# Varying a Helical Minibinder Against a Sphingomonas Monooxygenase

The starting design is an 83-residue minibinder that lays its third helix against an antibiotic biosynthesis monooxygenase from Sphingomonas. Every structure here, and every verdict on whether binding rises, falls or holds, comes from computation rather than measurement.

Target sequence: MSAWPHVQWRRPIRAKWMRTPYGAFENWETIMSVKIVAFVSVKPGREEAFVAAAQTCIAASRAEPGVLYYDLWREKDGDRRFVFNELYVDDAAVQAHMASDHFKAFGIAARDLAVARPSITIAQAVDVAG

Starting design: SKEERIREIVERVADLVEEAKAGRRLLTPEERAEFDALTAEFTRLIREVPDAHLAWRIRAARLMFYAYQELEEHEREVREAAQ

Along helix 3, binder Ile58 nestles among target Glu29, Thr30, Leu68 and Val89, while binder Phe65 covers a largely nonpolar patch nearby. Binder Arg59 and Arg62 form salt bridges with target Glu29 and Asp90, respectively, and binder Tyr66 hydrogen-bonds to the same aspartate. From helix 2, binder Arg47 reaches target Asp71.

Each step makes substitutions in the best binder so far, called the reference, and is compared with it.

## Step 1: Positions 58 and 68

The binder receives lysine in place of Ile58, which touches target Glu29, Thr30, Leu68 and Val89, and tryptophan in place of Tyr68, which rests on target Pro65. Predicted affinity decreases sharply, and no reliable binding arrangement emerges. Burying a charge beside nonpolar side chains is a plausible cause, although the tryptophan may contribute.

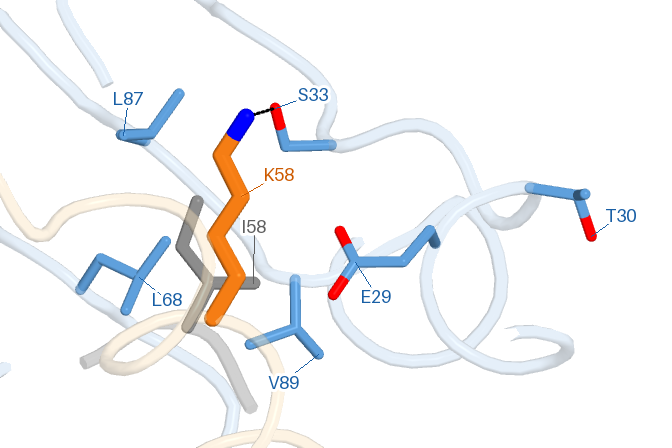
Lysine (orange) in place of binder Ile58 (gray), with target residues including Thr30, Leu68 and Val89 in blue. Here and below, any dashes link polar atoms that lie close in one sampled model; the discussion ignores those that don't recur across predictions.

## Step 2: Position 62

Binder Arg62 lies against target Val89 and pairs with target Asp90. With glutamine in its place, the design underperforms badly in silico and cannot be placed on the target with confidence. The shorter, neutral side chain cannot form a salt bridge, which suggests that this pairing anchors the helix.

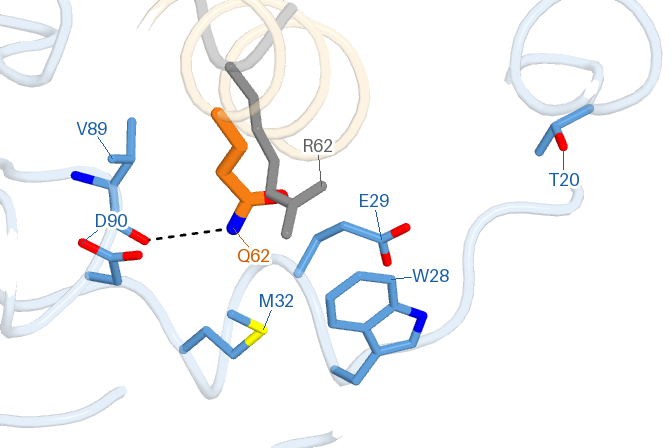
Glutamine in place of binder Arg62, with target Trp28, Val89 and Asp90.

## Step 3: Positions 14 and 68

This step puts isoleucine in place of Ala14, a helix 1 residue with no lasting target contact, and histidine in place of Tyr68, beside target Pro65. The modelled interaction gets stronger, and both substitutions enter the reference. The isoleucine reaches target Trp17, while the histidine keeps the proline contact. Added nonpolar packing may explain the gain, but neither substitution is tested alone.

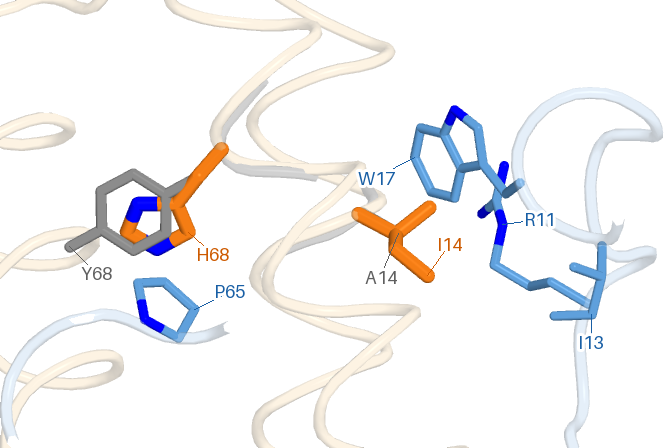
Isoleucine and histidine in place of binder Ala14 and Tyr68, with target Ile13, Trp17 and Pro65.

## Step 4: Positions 58 and 63

Tyrosine goes in place of Ile58, next to target Leu68 and Val89, and histidine in place of Leu63, which touches target Trp9 and Trp17. The variant is expected to be a much weaker binder. The tyrosine gains target Ser33 and Leu87 but loses Val89, and the histidine adds target Ile13. Polar rings may fit poorly where aliphatic side chains sat, at either site or both.

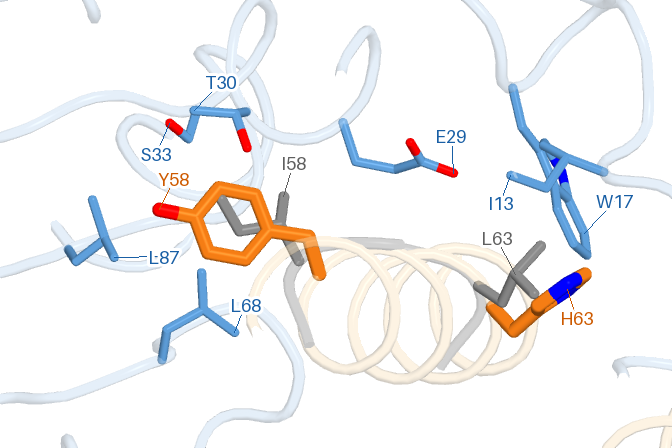
Tyrosine and histidine in place of binder Ile58 and Leu63, with target Ile13, Trp17, Leu68 and Leu87.

## Step 5: Position 60

Binder Ala60, on helix 3, only grazes target Trp9. Glutamate in its place leaves predicted affinity about the same, and the reference stands. The new side chain finds no steady partner, probably because it points into solvent.

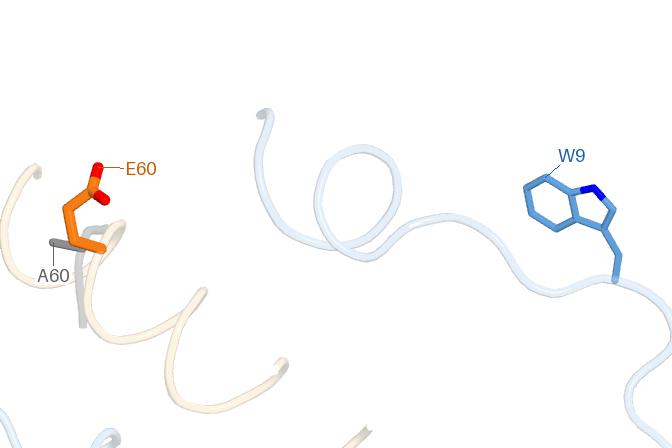
Glutamate in place of binder Ala60, with target Trp9.

## Step 6: Position 65

Next comes valine in place of Phe65, whose ring spans target Pro65, Gly66, Val89, Ala92, Ala93 and Ala96. The modelled interaction gets far weaker, with no well-defined complex. Valine is also hydrophobic, but presumably too short to cover so broad a patch.

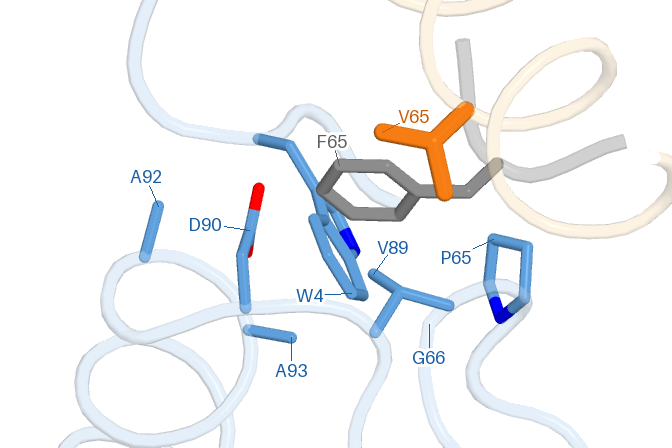
Valine in place of binder Phe65, with target Pro65, Val89 and Ala93.

## Step 7: Position 70

The binder takes aspartate in place of Glu70, a helix 3 residue that pairs with target Lys16 and hydrogen-bonds to target Trp17. The variant roughly matches the reference in silico and is not kept. The shorter acid loses both contacts, suggesting that they contribute little overall.

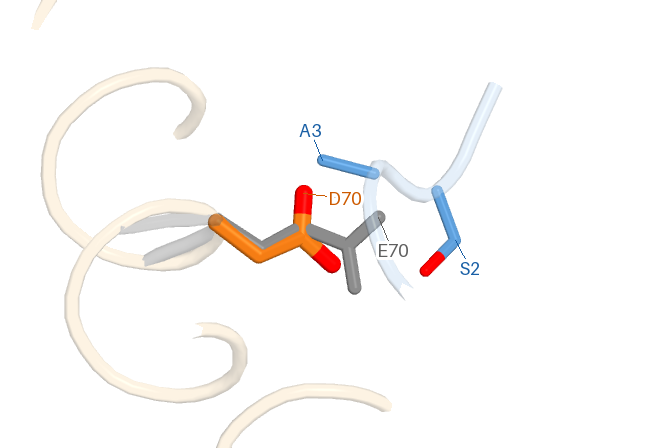
Aspartate in place of binder Glu70, with target Ser2 and Ala3 and the old binder superposed on the new pose.

## Step 8: Position 7

On helix 1, binder Arg7 touches target Trp9 and sits near another positive charge, target Arg10. Glutamate in its place increases predicted affinity and is carried forward. It keeps the tryptophan contact, lies along target Arg10 and hydrogen-bonds to that residue's backbone, while binder Glu8 gains a salt bridge to target Arg11. Reversing the charge likely relieves repulsion from this basic loop.

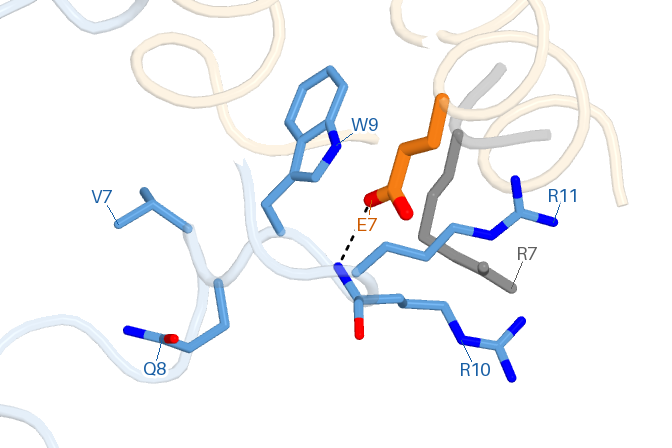
Glutamate in place of binder Arg7, with target Trp9, Arg10 and Arg11.

## Step 9: Position 65

Histidine stands in place of Phe65, over the patch around target Pro65 and Val89. The design underperforms by a wide margin in silico. The smaller ring retains part of the patch but loses target Ala92 and Ala96, and its polar nitrogens are probably costly to bury.

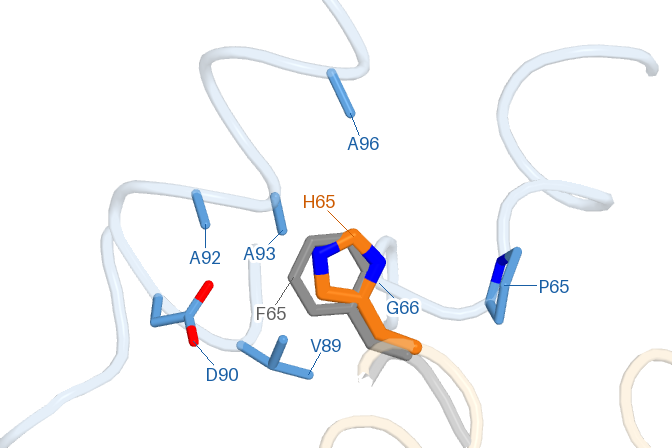
Histidine in place of binder Phe65, with target Pro65, Val89, Ala92 and Ala96.

## Step 10: Position 18

Binder Glu18, on helix 1, forms salt bridges with target Arg14 and Lys16 and a hydrogen bond with target Trp17. With leucine in its place, predicted affinity decreases. Only packing against target Arg14 remains, so this basic stretch appears to prefer an acidic partner.

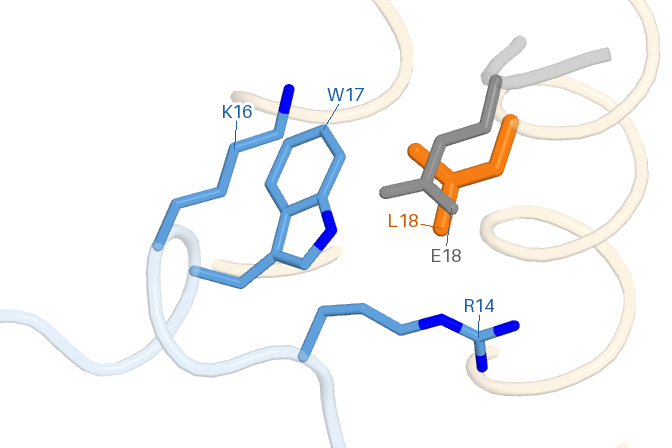
Leucine in place of binder Glu18, with target Arg14, Lys16 and Trp17.

## Step 11: Positions 11 and 53

Isoleucine goes in place of Glu11, which bonds to target Trp9 and Arg11 from helix 1, and threonine in place of His53, a loop residue touching target His6, Val7 and Gly130. The modelled interaction holds about steady, and neither is retained. The isoleucine leans on target Trp9, and the threonine just brushes target Gly130. A new salt bridge from binder Asp15 to target Arg11 may offset the losses.

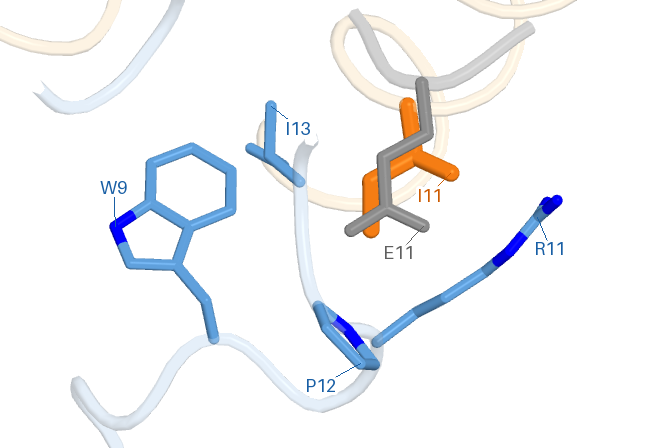
Isoleucine in place of binder Glu11, with target Trp9 and Arg11.

## Step 12: Positions 43 and 59

This variant has glutamine in place of Thr43, which meets target Ala63 from helix 2, and histidine in place of Arg59, which pairs with target Glu29 and touches target Val7, Trp9 and Met18. It is expected to be a weaker binder. The glutamine adds hydrogen bonds to the target backbone, the histidine exchanges the salt bridge for a hydrogen bond, and the binder shifts. Losing arginine's reach and charge may be responsible, though the two effects are not separated.

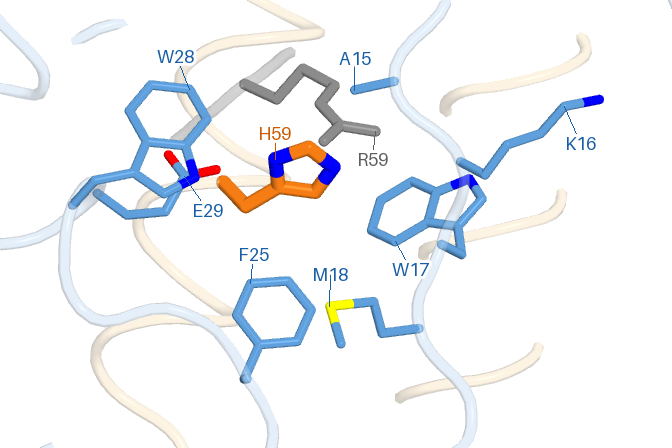
Histidine in place of binder Arg59, with target Trp17, Phe25 and Glu29.

## Step 13: Positions 7 and 66

Phenylalanine is introduced in place of Glu7, which contacts target Trp9 and Arg10, and glutamate in place of Tyr66, which contacts target Arg19 and Asp90. Predicted affinity decreases. The binder moves, bringing the phenylalanine against target Arg14 and Met18, while the new glutamate lies near the negative charge of target Asp90. Either that repulsion or the lost hydrogen bonds could be responsible.

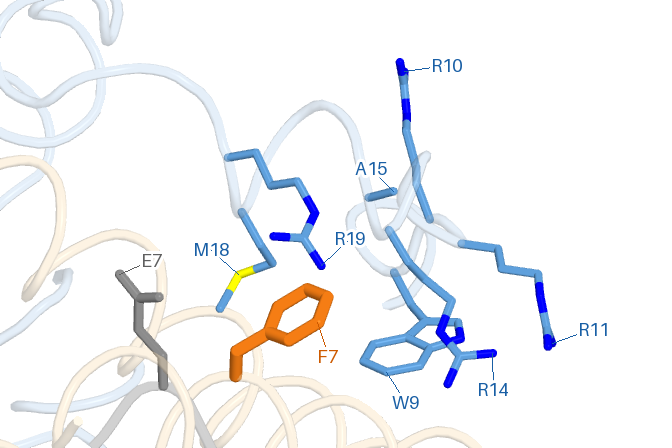
Phenylalanine in place of binder Glu7, with target Trp9, Arg10, Arg14 and Met18.

## Step 14: Positions 47 and 65

Tryptophan appears both in place of Arg47, which lies against target Arg62 despite their like charges, and in place of Phe65, on the patch around target Val89. The modelled interaction gets much weaker, and the binder has no dependable placement. The larger ring may overfill the phenylalanine's site, but the helix 2 substitution could also matter.

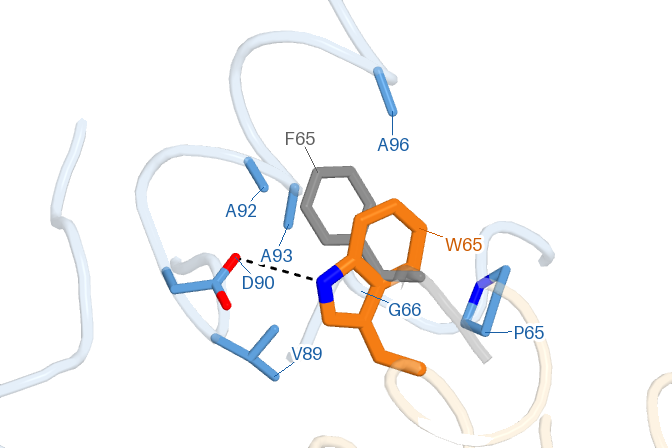
Tryptophan in place of binder Phe65, with target Pro65, Val89 and Ala93.

## Step 15: Position 59

Binder Arg59 bonds to target Glu29 and the backbone of target Val7. With threonine in its place, the design underperforms in silico. Threonine still touches target Trp9 and Met18 but makes neither bond, which points to a need for a long, positive side chain.

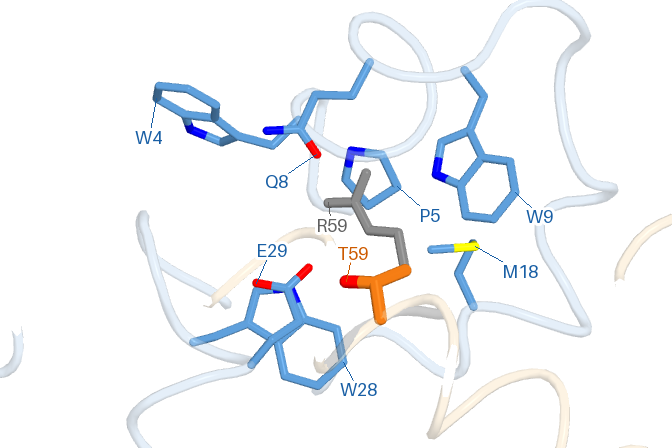
Threonine in place of binder Arg59, with target Trp9, Met18 and Glu29.

## Step 16: Position 58

Leucine goes in place of Ile58, among target Glu29, Thr30, Leu68 and Val89. This variant outperforms the reference in silico and replaces it. Leucine keeps those neighbours and also reaches target Ser33 and Leu87. The two side chains are isomers, so the gain likely reflects shape, with leucine's more distant branch filling the site better.

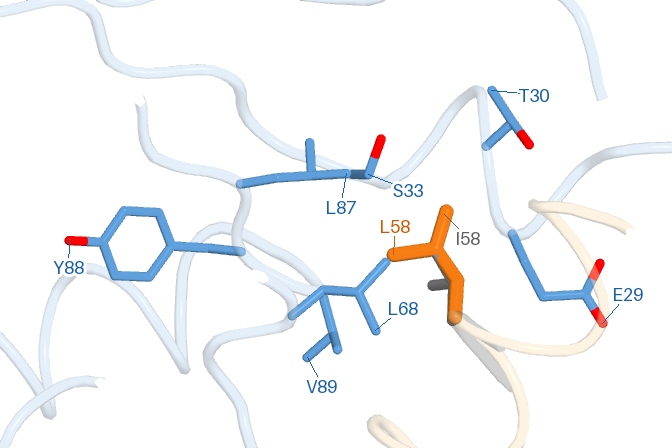
Leucine in place of binder Ile58, with target Ser33, Leu68, Leu87 and Val89.

## Step 17: Position 61

Binder Ala61, on helix 3, makes light contact with target Pro65, Leu68 and Val89. When glutamate takes its place, predicted affinity decreases. The glutamate hydrogen-bonds to the backbone of target Gly66 and Val67, but those bonds may not repay the cost of stripping water from a charge.

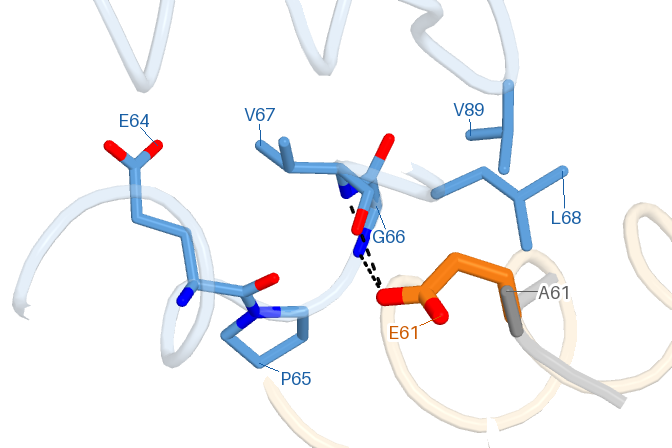
Glutamate in place of binder Ala61, with target Gly66, Val67 and Leu68.

## Step 18: Positions 55 and 66

Helix 3 receives serine in place of Ala55, which skims target Asn27, Glu29 and Thr30, and glutamate in place of Tyr66, which hydrogen-bonds to target Asp90. The modelled interaction gets weaker. The binder repositions, the serine meets target Glu26, and helix 1 loses contacts with target Trp17. As in step 13, repulsion from target Asp90 is a likely factor, though again the glutamate is not tested alone.

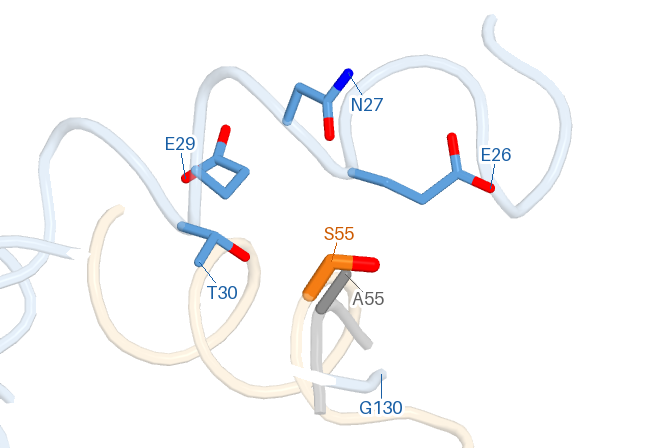
Serine in place of binder Ala55, with target Glu26, Asn27, Glu29 and Thr30.

## Step 19: Position 65

Histidine returns in place of Phe65, on the patch around target Val89, now in a binder carrying Leu58. Predicted affinity decreases steeply. Contact with target Ala92 and Ala96 is lost once more, and better packing at position 58 apparently cannot compensate.

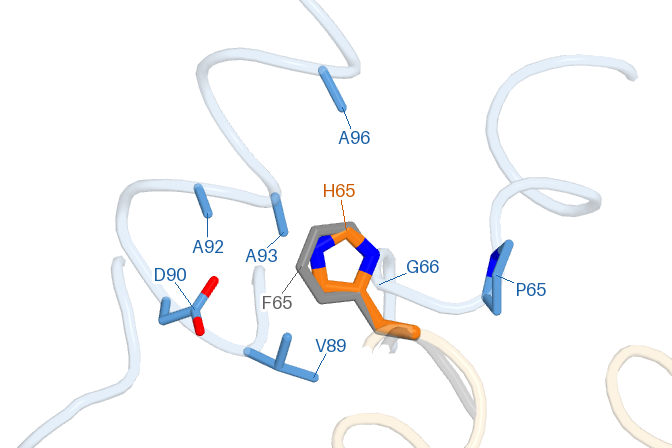
Histidine in place of binder Phe65, with target Gly66, Val89, Ala92 and Ala96.

## The final design

The best design of the series is that of step 16, which is expected to be a much stronger binder than the start. It carries glutamate in place of Arg7, isoleucine in place of Ala14, leucine in place of Ile58 and histidine in place of Tyr68.

Final design: SKEERIEEIVERVIDLVEEAKAGRRLLTPEERAEFDALTAEFTRLIREVPDAHLAWRLRAARLMFYAHQELEEHEREVREAAQ

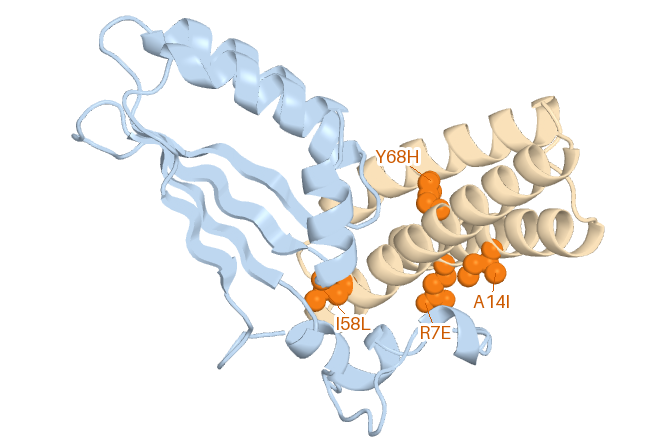
The final complex, with the target pale blue, the binder pale orange and side chains that differ from the start as orange spheres.

## What this target wants from a binder

The predictions favor an interface built on helix 3, with leucine at position 58 against target Leu68, Leu87 and Val89, and phenylalanine at 65 across the neighbouring nonpolar patch. Arginines at binder positions 59 and 62 supply the reach and charge to meet target Glu29 and Asp90. Leucine at 63 and tyrosine at 66 also appear suitable, though only paired substitutions support them.

On helix 1, the predictions favor glutamates at positions 7 and 18, facing the target's basic stretch from Arg10 to Lys16. Isoleucine at binder position 14, against target Trp17, is favored in combination with histidine at 68. Binder positions 11, 53, 60 and 70 tolerate the changes tried.

The modelled results argue against a smaller or more polar residue at binder position 65, shorter neutral replacements for either helix 3 arginine, an acid at 61, and like charges beside target Arg10 or, probably, target Asp90.